Nanobody mutants against a bacterial TolC family protein

Target, a TolC family protein or one domain of it: LGYERSKLNKINAEITKQQTDINLQQNIYQSYTNAKAALLRFNASNKSVEASQKAYDFAAKRYEAGLSNTLDLITNQNNLLRTKLDRLNNQFDYIFRIKLLEFYKGQGIKL

Starting nanobody, numbered sequentially along the chain: QVQLQESGGGLVQPGGSLRLSCAASGTDFSSNVMGWYRQAPGKERELVASIGPRGNALYAESVEGRFTISRDNVKNTLYLQMNSLKPEDTAMYYCRDEDTNSWGQGTQVTVSS

Predicted complex (target, then binder):
């Protein structure tokens, strides 16, 4: 009975280790996927800033020519600012996500 | 003061290869996230590859499988190996230290027949 209980304890410890390893790999994969998504969002926000900049430039030209009003100009200016702030947030998120990925992979390496 | 110096750009035919280098000084290079960006004429800069301090890399989908980012933390140098180059890869390429928000001056890559 003591030998069989010791053998079962060893088997249970190995199963627990396998489950911990599987959970770590799932965290690494999820972290990698999140980092890829964050990179994609950051690059997409660069395109949004480009589009908003062009819209603001056009609105500014119309305003200077007397063909539009101050509300139109301010609306485009606010949208441009908003897209620039979104880009900044997306950039910080992408940097955070790659550091988080390296944290999880560092846990695996220390084994 | 952080200084980043890119090199290795040039003119290459489609399908060709180039290796970019970025020498870093004035920063804790081995602890920082580094990135390669490119800017084609009339477009915003886009992040094409990123690498963490321990060498884990991320790529934009447009370059994945063709570009390889790497780093030498002893020499404080960042690399970008660019293979199977296409005309749409033509851009100014910039090294960036993401932790310090510091940019290099860029190196031109032109892919043309």
């Amino acid at each position: 009975l003591g030998y069989e209980r010791s053998k079962l304890n060893k088997i249970n410890a190995e199963i627990t280790k396998q489950q911990t390893d599987i959970n770590l790999q799932q965290n690494i994969y999820q972290s990698y996927t999140n980092a890829k998504a964050a990179l994609l969002r950051f690059n997409a926000s660069n395109k949004s800033v480009e589009a908003s900049q062009k819209a603001y430039d056009f609105a500014a030209k119309r305003y200077e020519a007397g063909l539009s009003n101050t509300l139109d100009l301010i609306t485009n200016q606010n949208n441009l600012l908003r897209t620039k702030l979104d880009r900044l947030n997306n950039q910080f998120d992408y940097i955070f996500r790659i550091k988080l990925l390296e944290f999880y992979k560092g846990q695996g390496i220390k084994l | 003061q952080v200084q980043l110096q890119e090199s290795g750009g040039g003119l290459v035919q489609p399908g060709g290869s180039l290796r970019l280098s970025c020498a870093a000084s004035g920063t804790d290079f081995s602890s920082n996230v580094m990135g390669w960006y490119r800017q084609a004429p009339g477009k915003e800069r886009e992040l094409v590859a990123s690498i963490g301090p321990r060498g884990n890399a991320l790529y934009a989908e447009s370059v994945e499988g063709r570009f390889t980012i790497s780093r030498d933390n002893v020499k404080n140098t960042l690399y970008l190996q660019m293979n199977s180059l296409k005309p749409e890869d033509t851009a100014m390429y910039y090294c960036r230290d993401e932790d310090t928000n510091s940019w290099g001056q860029g190196t031109q890559v032109t892919v043309s027949s």

All structures and outcomes here were computed, and none was measured in an experiment.

1. The starting nanobody served as the first template, the design a mutant had to beat. The swap was Glu98→Tyr in CDR3, where the glutamate had hydrogen-bonded to target Tyr94 and lain against it and Ile95. The mutant came out ahead in the prediction and became the template. The new ring reached target Leu39 and Phe42 as well as Tyr94 and Ile95, and its backbone hydrogen-bonded to Gln91. Binder Val33 gained contact with target Tyr94 and Ile95, while framework Tyr37 and Leu47 lost some contacts. An aromatic ring probably suited this largely nonpolar patch better than a carboxylate, which is costly to bury.

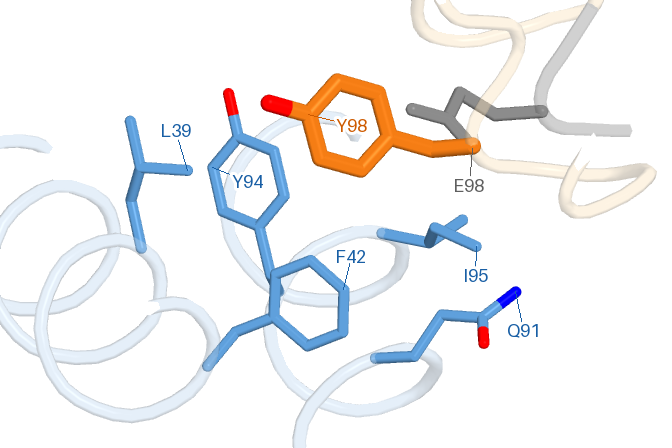
Glu98→Tyr among target Leu39, Phe42, Gln91, Tyr94 and Ile95, with the old side chain in gray, the new one in orange and target residues in blue. Here and below, any dashes link polar atoms that lie close in one sampled model; a bond that most other predictions lack is treated as absent in the text.

2. Asn56→Val in CDR2 was paired with Arg96→Tyr in CDR3. The asparagine had touched target Glu102 and Lys105, with a backbone hydrogen bond to Glu102, and the arginine had rested on target Phe42. The prediction put the pair ahead, and both swaps were kept. Binder Val56 preserved the asparagine's contacts and added target Leu101, while Tyr96 stayed on target Phe42. Extra nonpolar contact at either site may have helped, but the two contributions could not be separated.

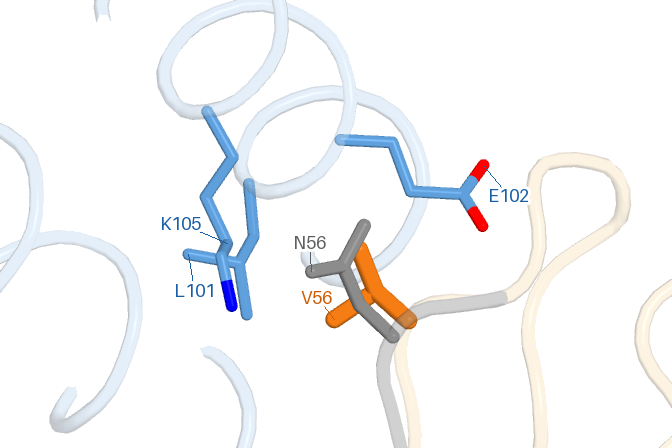
Asn56→Val beside target Leu101, Glu102 and Lys105.

3. Gly52→Lys placed a long, charged side chain in CDR2, where the glycine had only grazed target Ile98 and Glu102. This mutant came out far behind in the prediction. No reliable binding pose emerged, so there were no new contacts to read. The likeliest explanation was too little room for lysine between the loop and the target helix.

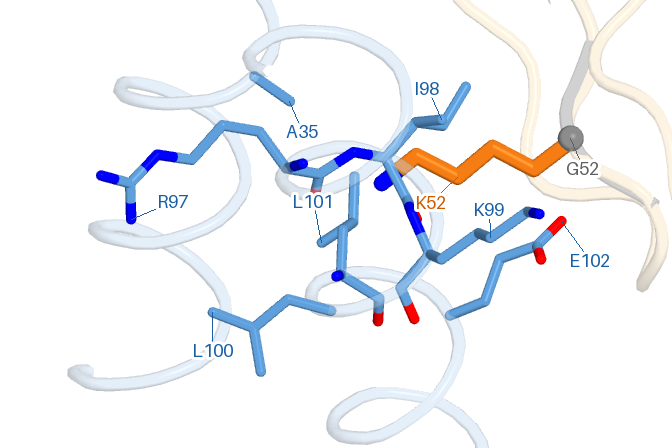
Gly52→Lys laid onto the template's pose, near target Ala35 and the stretch from Arg97 to Glu102.

4. Leu58→Ile in CDR2 came with Asn101→Asp in CDR3. The leucine had lain against target Tyr32, Ala35, Leu39 and Tyr94, and the asparagine had just brushed target Arg87 and Gln91. Together they came out ahead in the prediction and entered the template. Binder Ile58 traded target Tyr94 for Lys36, and Asp101 formed a salt bridge with target Arg87. Binder Tyr96 also gained a hydrogen bond to that arginine, and Val33 reached target Lys99. The new charge pair was a plausible cause, although neither swap was tested alone.

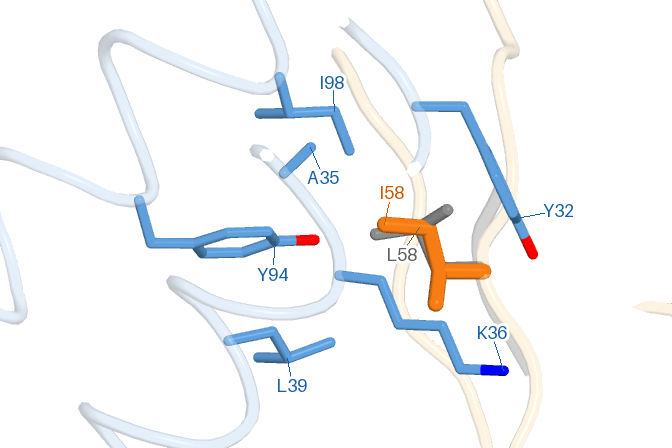
Leu58→Ile among target Tyr32, Ala35, Lys36, Leu39, Tyr94 and Ile98.

5. Val33→Asn changed a CDR1 residue that had nestled among target Tyr94, Ile95, Ile98 and Lys99. In the prediction it fell behind the template. The asparagine kept only Tyr94 and Ile98, and binder Ser31 and Pro53 both lost their hold on target Lys99. A polar amide was probably a poor match for a site lined with hydrocarbon.

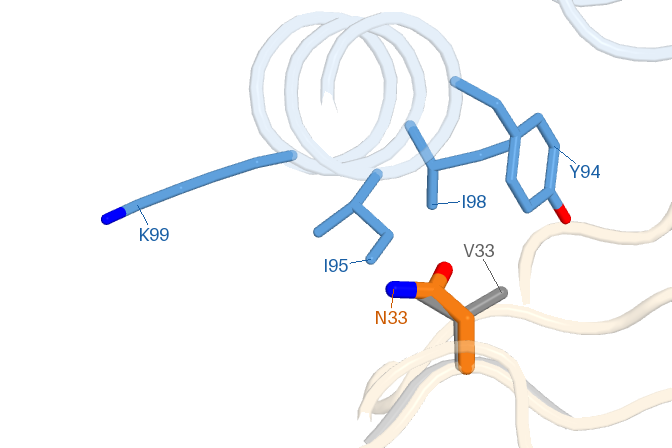
Val33→Asn facing target Tyr94, Ile95, Ile98 and Lys99.

6. Tyr98→Phe removed the hydroxyl from the binder ring that had covered target Leu39, Phe42, Tyr94 and Ile95. The mutant came out level in the prediction, and the template kept its tyrosine. Phenylalanine made the same contacts, including the backbone hydrogen bond to target Gln91, which suggested that the ring mattered and the hydroxyl did not.

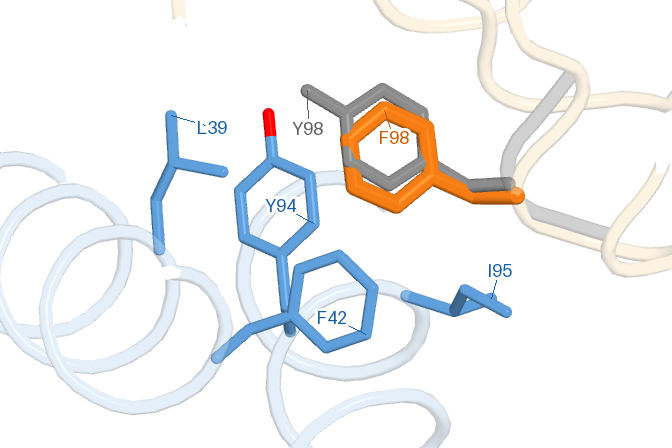
Tyr98→Phe against target Leu39, Phe42, Tyr94 and Ile95.

7. Tyr96→Leu and Tyr98→Gln replaced both CDR3 tyrosines. The first had touched target Phe42 and hydrogen-bonded to Arg87, and the second had spanned the patch from target Leu39 to Ile95. The prediction left this mutant far behind. Binder Leu96 found no stable partner, and Gln98 behaved like the original glutamate, hydrogen-bonding to target Tyr94 without reaching Leu39 or Phe42. Binder Val33 also lost target Tyr94 and Ile95. The loss of aromatic coverage was the likely cause, though each swap's share was unknown.

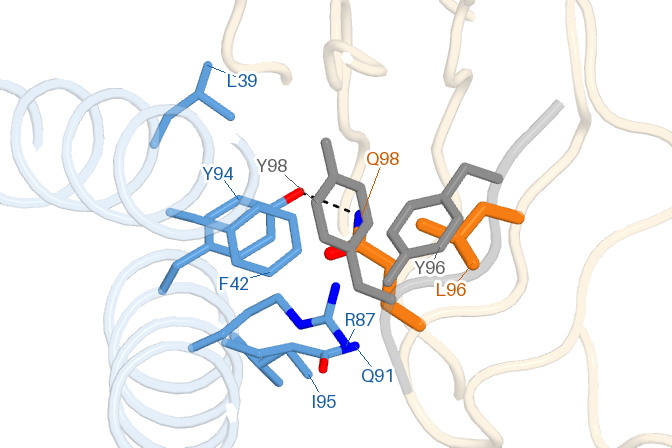
Tyr96→Leu and Tyr98→Gln near target Leu39, Phe42, Arg87, Gln91, Tyr94 and Ile95.

8. Val33→Ala shortened the side chain set among target Tyr94, Ile95, Ile98 and Lys99, while Tyr96→Arg restored the starting residue in place of the ring that had met target Phe42 and Arg87. The combination came out far behind in the prediction. The alanine only skimmed target Tyr94 and Ile98, and the arginine kept Phe42 but made no bond to Arg87. An underfilled site at binder position 33 and a positive charge near target Arg87 could each have contributed.

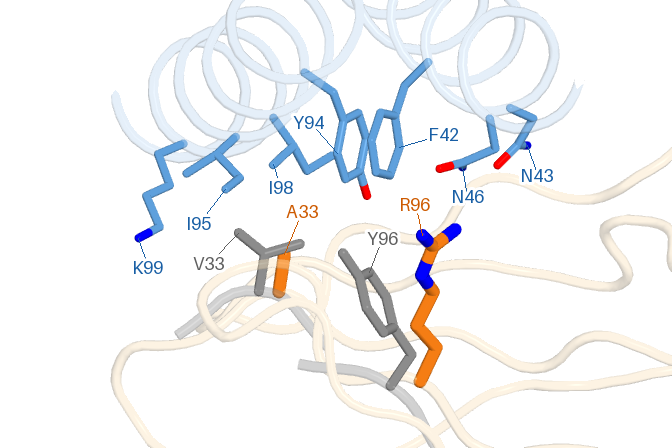
Val33→Ala and Tyr96→Arg with target Phe42, Asn43, Asn46, Tyr94, Ile95, Ile98 and Lys99.

9. Ser50→Val altered a CDR2 residue that had touched target Tyr94 and hydrogen-bonded to it. Far behind was where the prediction placed this mutant. The valine still touched Tyr94 but could not form the bond, and binder Val33 lost contact with the same ring. The site seemed to need a small polar group, with valine's added bulk perhaps compounding the missing hydroxyl.

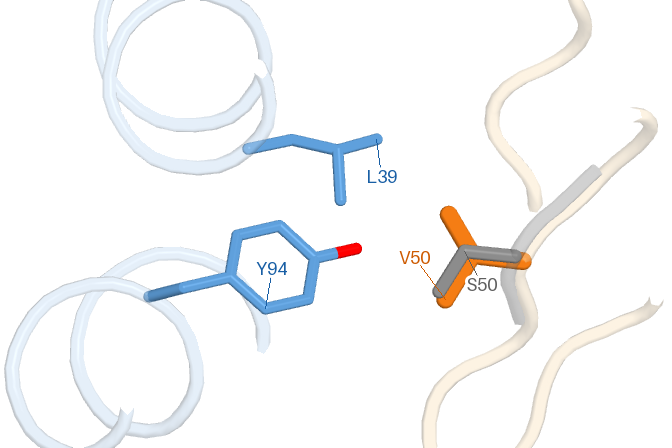
Ser50→Val beside target Leu39 and Tyr94.

10. Tyr96→Phe took the hydroxyl off the binder ring that had rested on target Phe42 and hydrogen-bonded to Arg87. Mutant and template came out about even in the prediction, so the swap was not kept. The contact with Phe42 survived and the hydrogen bond disappeared, implying that this bond added little.

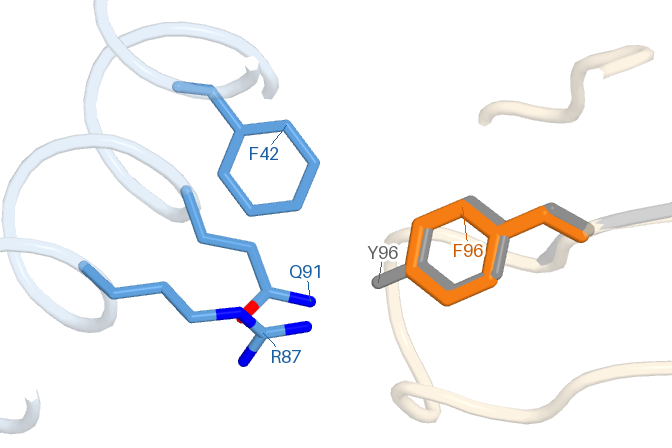
Tyr96→Phe near target Phe42, Arg87 and Gln91.

11. Gly52→Ala added a methyl group where the binder had made only glancing contact with target Ile98 and Glu102. The prediction showed no clear change, and glycine stayed. The alanine sat more fully against both residues, and binder Arg54 gained a hydrogen bond to the backbone of target Glu102. There was apparently room for a methyl, but the added contacts brought no evident advantage.

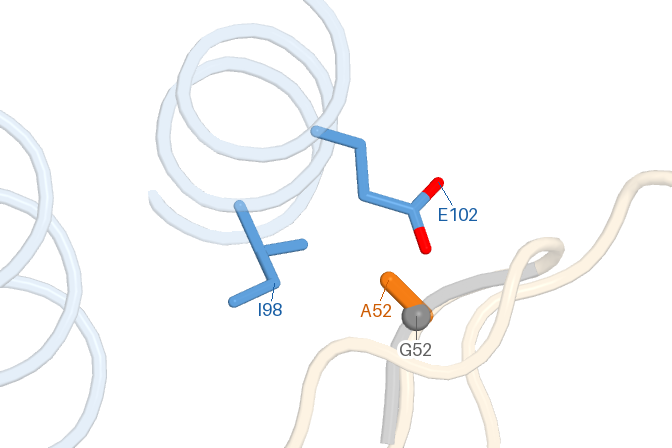
Gly52→Ala next to target Ile98 and Glu102.

12. Ser50→Tyr put a large ring in place of the binder serine that had hydrogen-bonded to target Tyr94. It came out far behind in the prediction. The tyrosine touched target Leu39, Tyr94 and Ile98 and hydrogen-bonded to the backbones of Ala35 and Tyr94, but the whole pose shifted. Binder Ser31 lost its bond to target Lys99, and Val33 lost target Tyr94 and Ile95. The ring probably won its own contacts by displacing the rest of the interface.

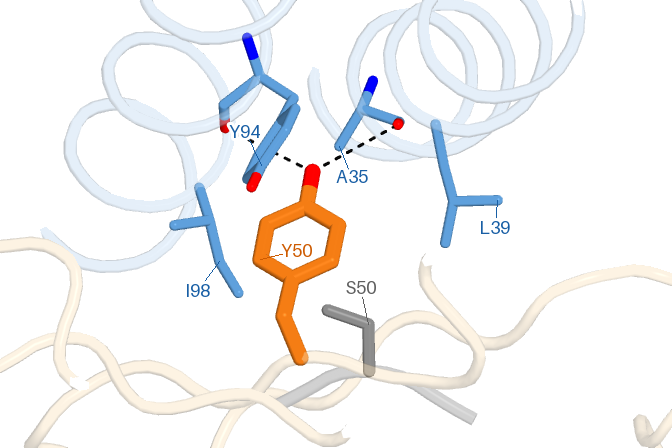
Ser50→Tyr among target Ala35, Leu39, Tyr94 and Ile98.

13. Val56→Glu brought a negative charge to the binder position that had touched target Leu101, Glu102 and Lys105. The mutant came out neither ahead nor behind in the prediction, leaving valine in the template. The glutamate kept the existing contacts and added a salt bridge to Lys105. That gain may have been offset by the cost of shedding water or by the nearby negative charge of target Glu102.

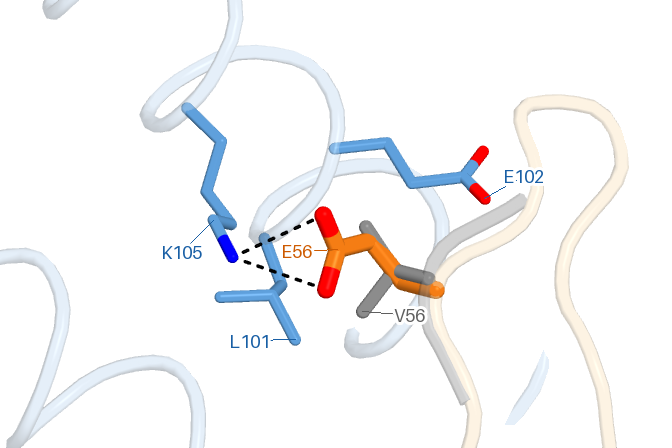
Val56→Glu beside target Leu101, Glu102 and Lys105.

14. Ser31→Thr modified a CDR1 residue whose backbone had hydrogen-bonded to target Lys99. In the prediction it ran level with the template and was not adopted. The bond persisted, as might be expected for a main-chain contact, and binder Ile58 lost target Tyr32 at no evident cost.

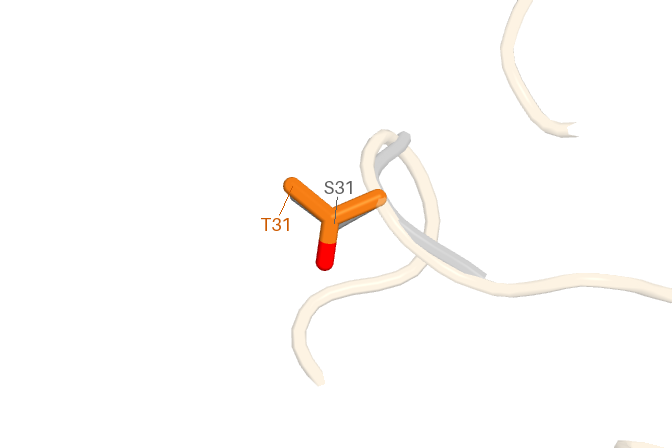
Ser31→Thr, with no target residue close enough to be drawn.

15. Ser50→Tyr was combined with Val56→Lys. The serine had bonded to target Tyr94, and the valine had lain along target Leu101, Glu102 and Lys105. This pair finished far behind in the prediction, and the binder could not be placed with any certainty. Tyrosine at position 50 had already been damaging alone and may have been sufficient cause, so the lysine's effect remained unknown.

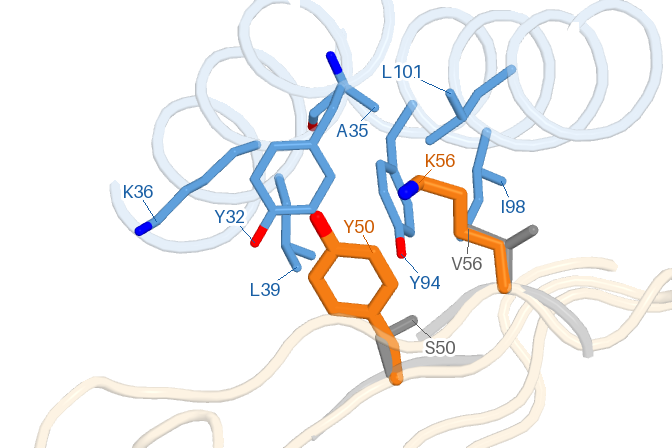
Ser50→Tyr and Val56→Lys laid onto the template's pose, near target Tyr32, Ala35, Lys36, Leu39, Tyr94, Ile98 and Leu101.

16. Gly55→Leu added a side chain to a CDR2 residue that had met target Glu102 through a backbone hydrogen bond. The prediction rated it about even, and the template was unchanged. The leucine kept that bond and made no further contact, probably because its side chain pointed away from the target.

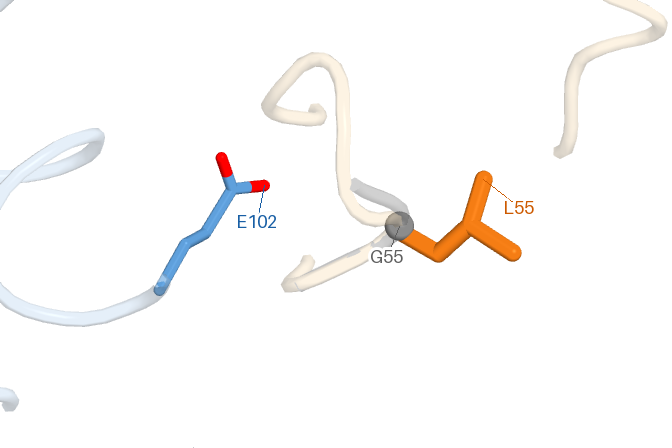
Gly55→Leu near target Glu102.

17. Pro53→Lys in CDR2 accompanied Tyr96→Arg. The proline had leaned on target Lys99 and Glu102, and the tyrosine had engaged target Phe42 and Arg87. The mutant came out far behind in the prediction. In a shifted pose, binder Lys53 made only a backbone hydrogen bond to target Glu102, Arg96 left target Phe42 for a hydrogen bond to Gln91, and CDR1 lost contacts. Losing proline's rigidity, losing the ring or adding positive charge near target Lys99 and Arg87 could all have played a part.

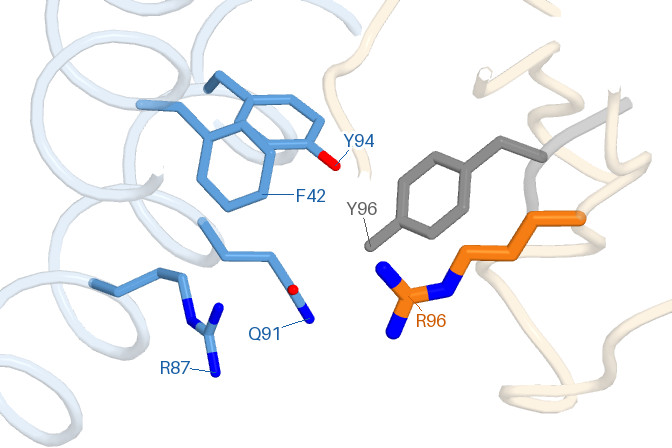
Tyr96→Arg with target Phe42, Arg87, Gln91 and Tyr94.

18. Val33→Tyr enlarged the binder side chain seated among target Tyr94, Ile95, Ile98 and Lys99. The prediction put it far behind the template. The ring reached target Glu102 but lost Tyr94. Binder Ser31 and Pro53 lost target Lys99, and Gly55 lost its bond to target Glu102. Tyrosine was probably too large for the site and pushed the neighboring loops out of place.

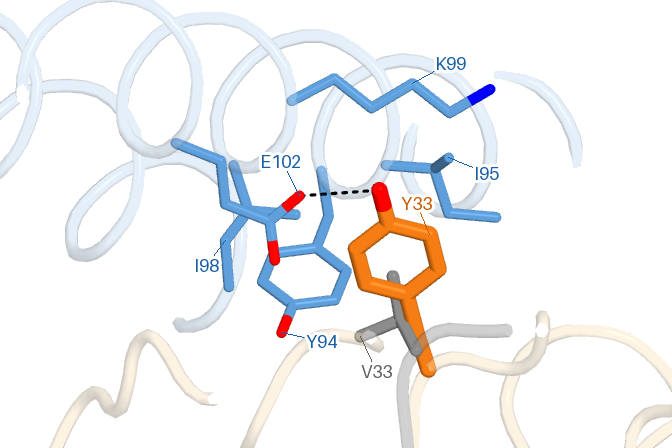
Val33→Tyr against target Tyr94, Ile95, Ile98, Lys99 and Glu102.

19. Gly52→Ser was tried with Tyr98→Arg. The glycine had sat at the fringe of target Ile98 and Glu102, and the tyrosine had covered target Leu39, Phe42, Tyr94 and Ile95. The two came out far behind in the prediction, with no dependable pose. A charge on that nonpolar patch was a likely culprit, but the serine was never tested alone and could not be cleared.

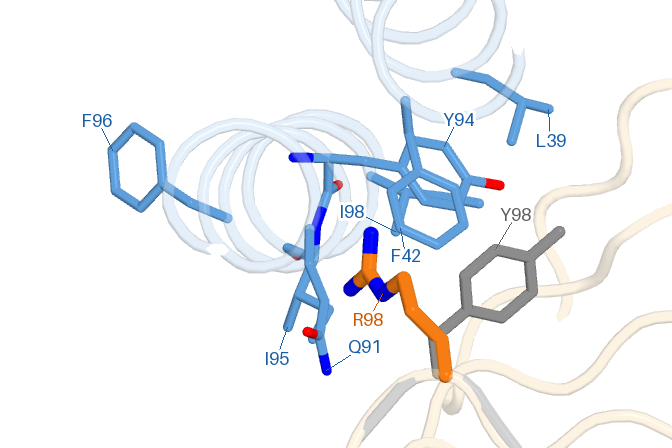
Tyr98→Arg laid onto the template's pose, near target Leu39, Phe42, Gln91, Tyr94, Ile95, Phe96 and Ile98.

The best design overall was mutant 4, which carried Asn56→Val, Leu58→Ile, Arg96→Tyr, Glu98→Tyr and Asn101→Asp. It came out far ahead of the starting nanobody in the prediction, with a confidently modelled interface.

Final sequence: QVQLQESGGGLVQPGGSLRLSCAASGTDFSSNVMGWYRQAPGKERELVASIGPRGVAIYAESVEGRFTISRDNVKNTLYLQMNSLKPEDTAMYYCYDYDTDSWGQGTQVTVSS

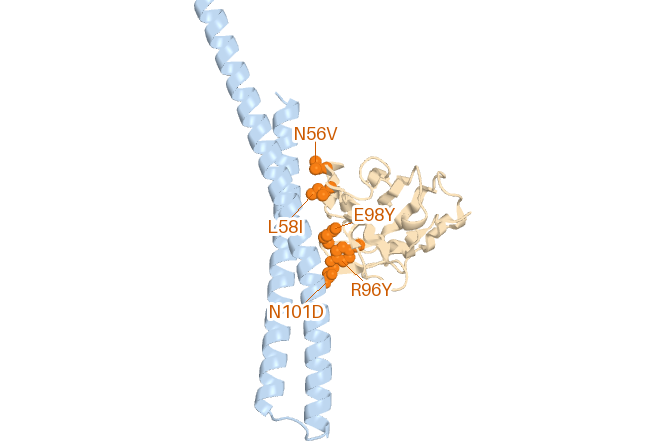
The whole final complex, with the target in pale blue, the binder in pale orange and the side chains that differ from the start as orange spheres.

The predictions favored a binder that covered the nonpolar helical surface formed by target Leu39, Phe42, Tyr94, Ile95 and Ile98. They preferred an aromatic ring at binder position 98 and supported another at 96, with tyrosine and phenylalanine serving about equally at each. Binder position 33 did best with the compact, nonpolar valine, position 50 with a serine hydrogen-bonded to target Tyr94, and position 52 with glycine or alanine.

Around that core, the favored design held target Lys99 and Glu102 partly through backbone hydrogen bonds from CDR1 and CDR2, and binder positions 31, 55 and 56 each tolerated another side chain. It also set Ile58 against the target helix from Tyr32 to Leu39 and paired Asp101 with target Arg87, two swaps supported only as a pair. The predictions argued against large side chains at binder positions 33, 50 and 52, a polar residue at 33, valine at 50, and giving up the CDR3 rings. An added contact or salt bridge did not by itself improve predicted binding, and bulky swaps that disturbed their neighbors' contacts were strongly disfavored.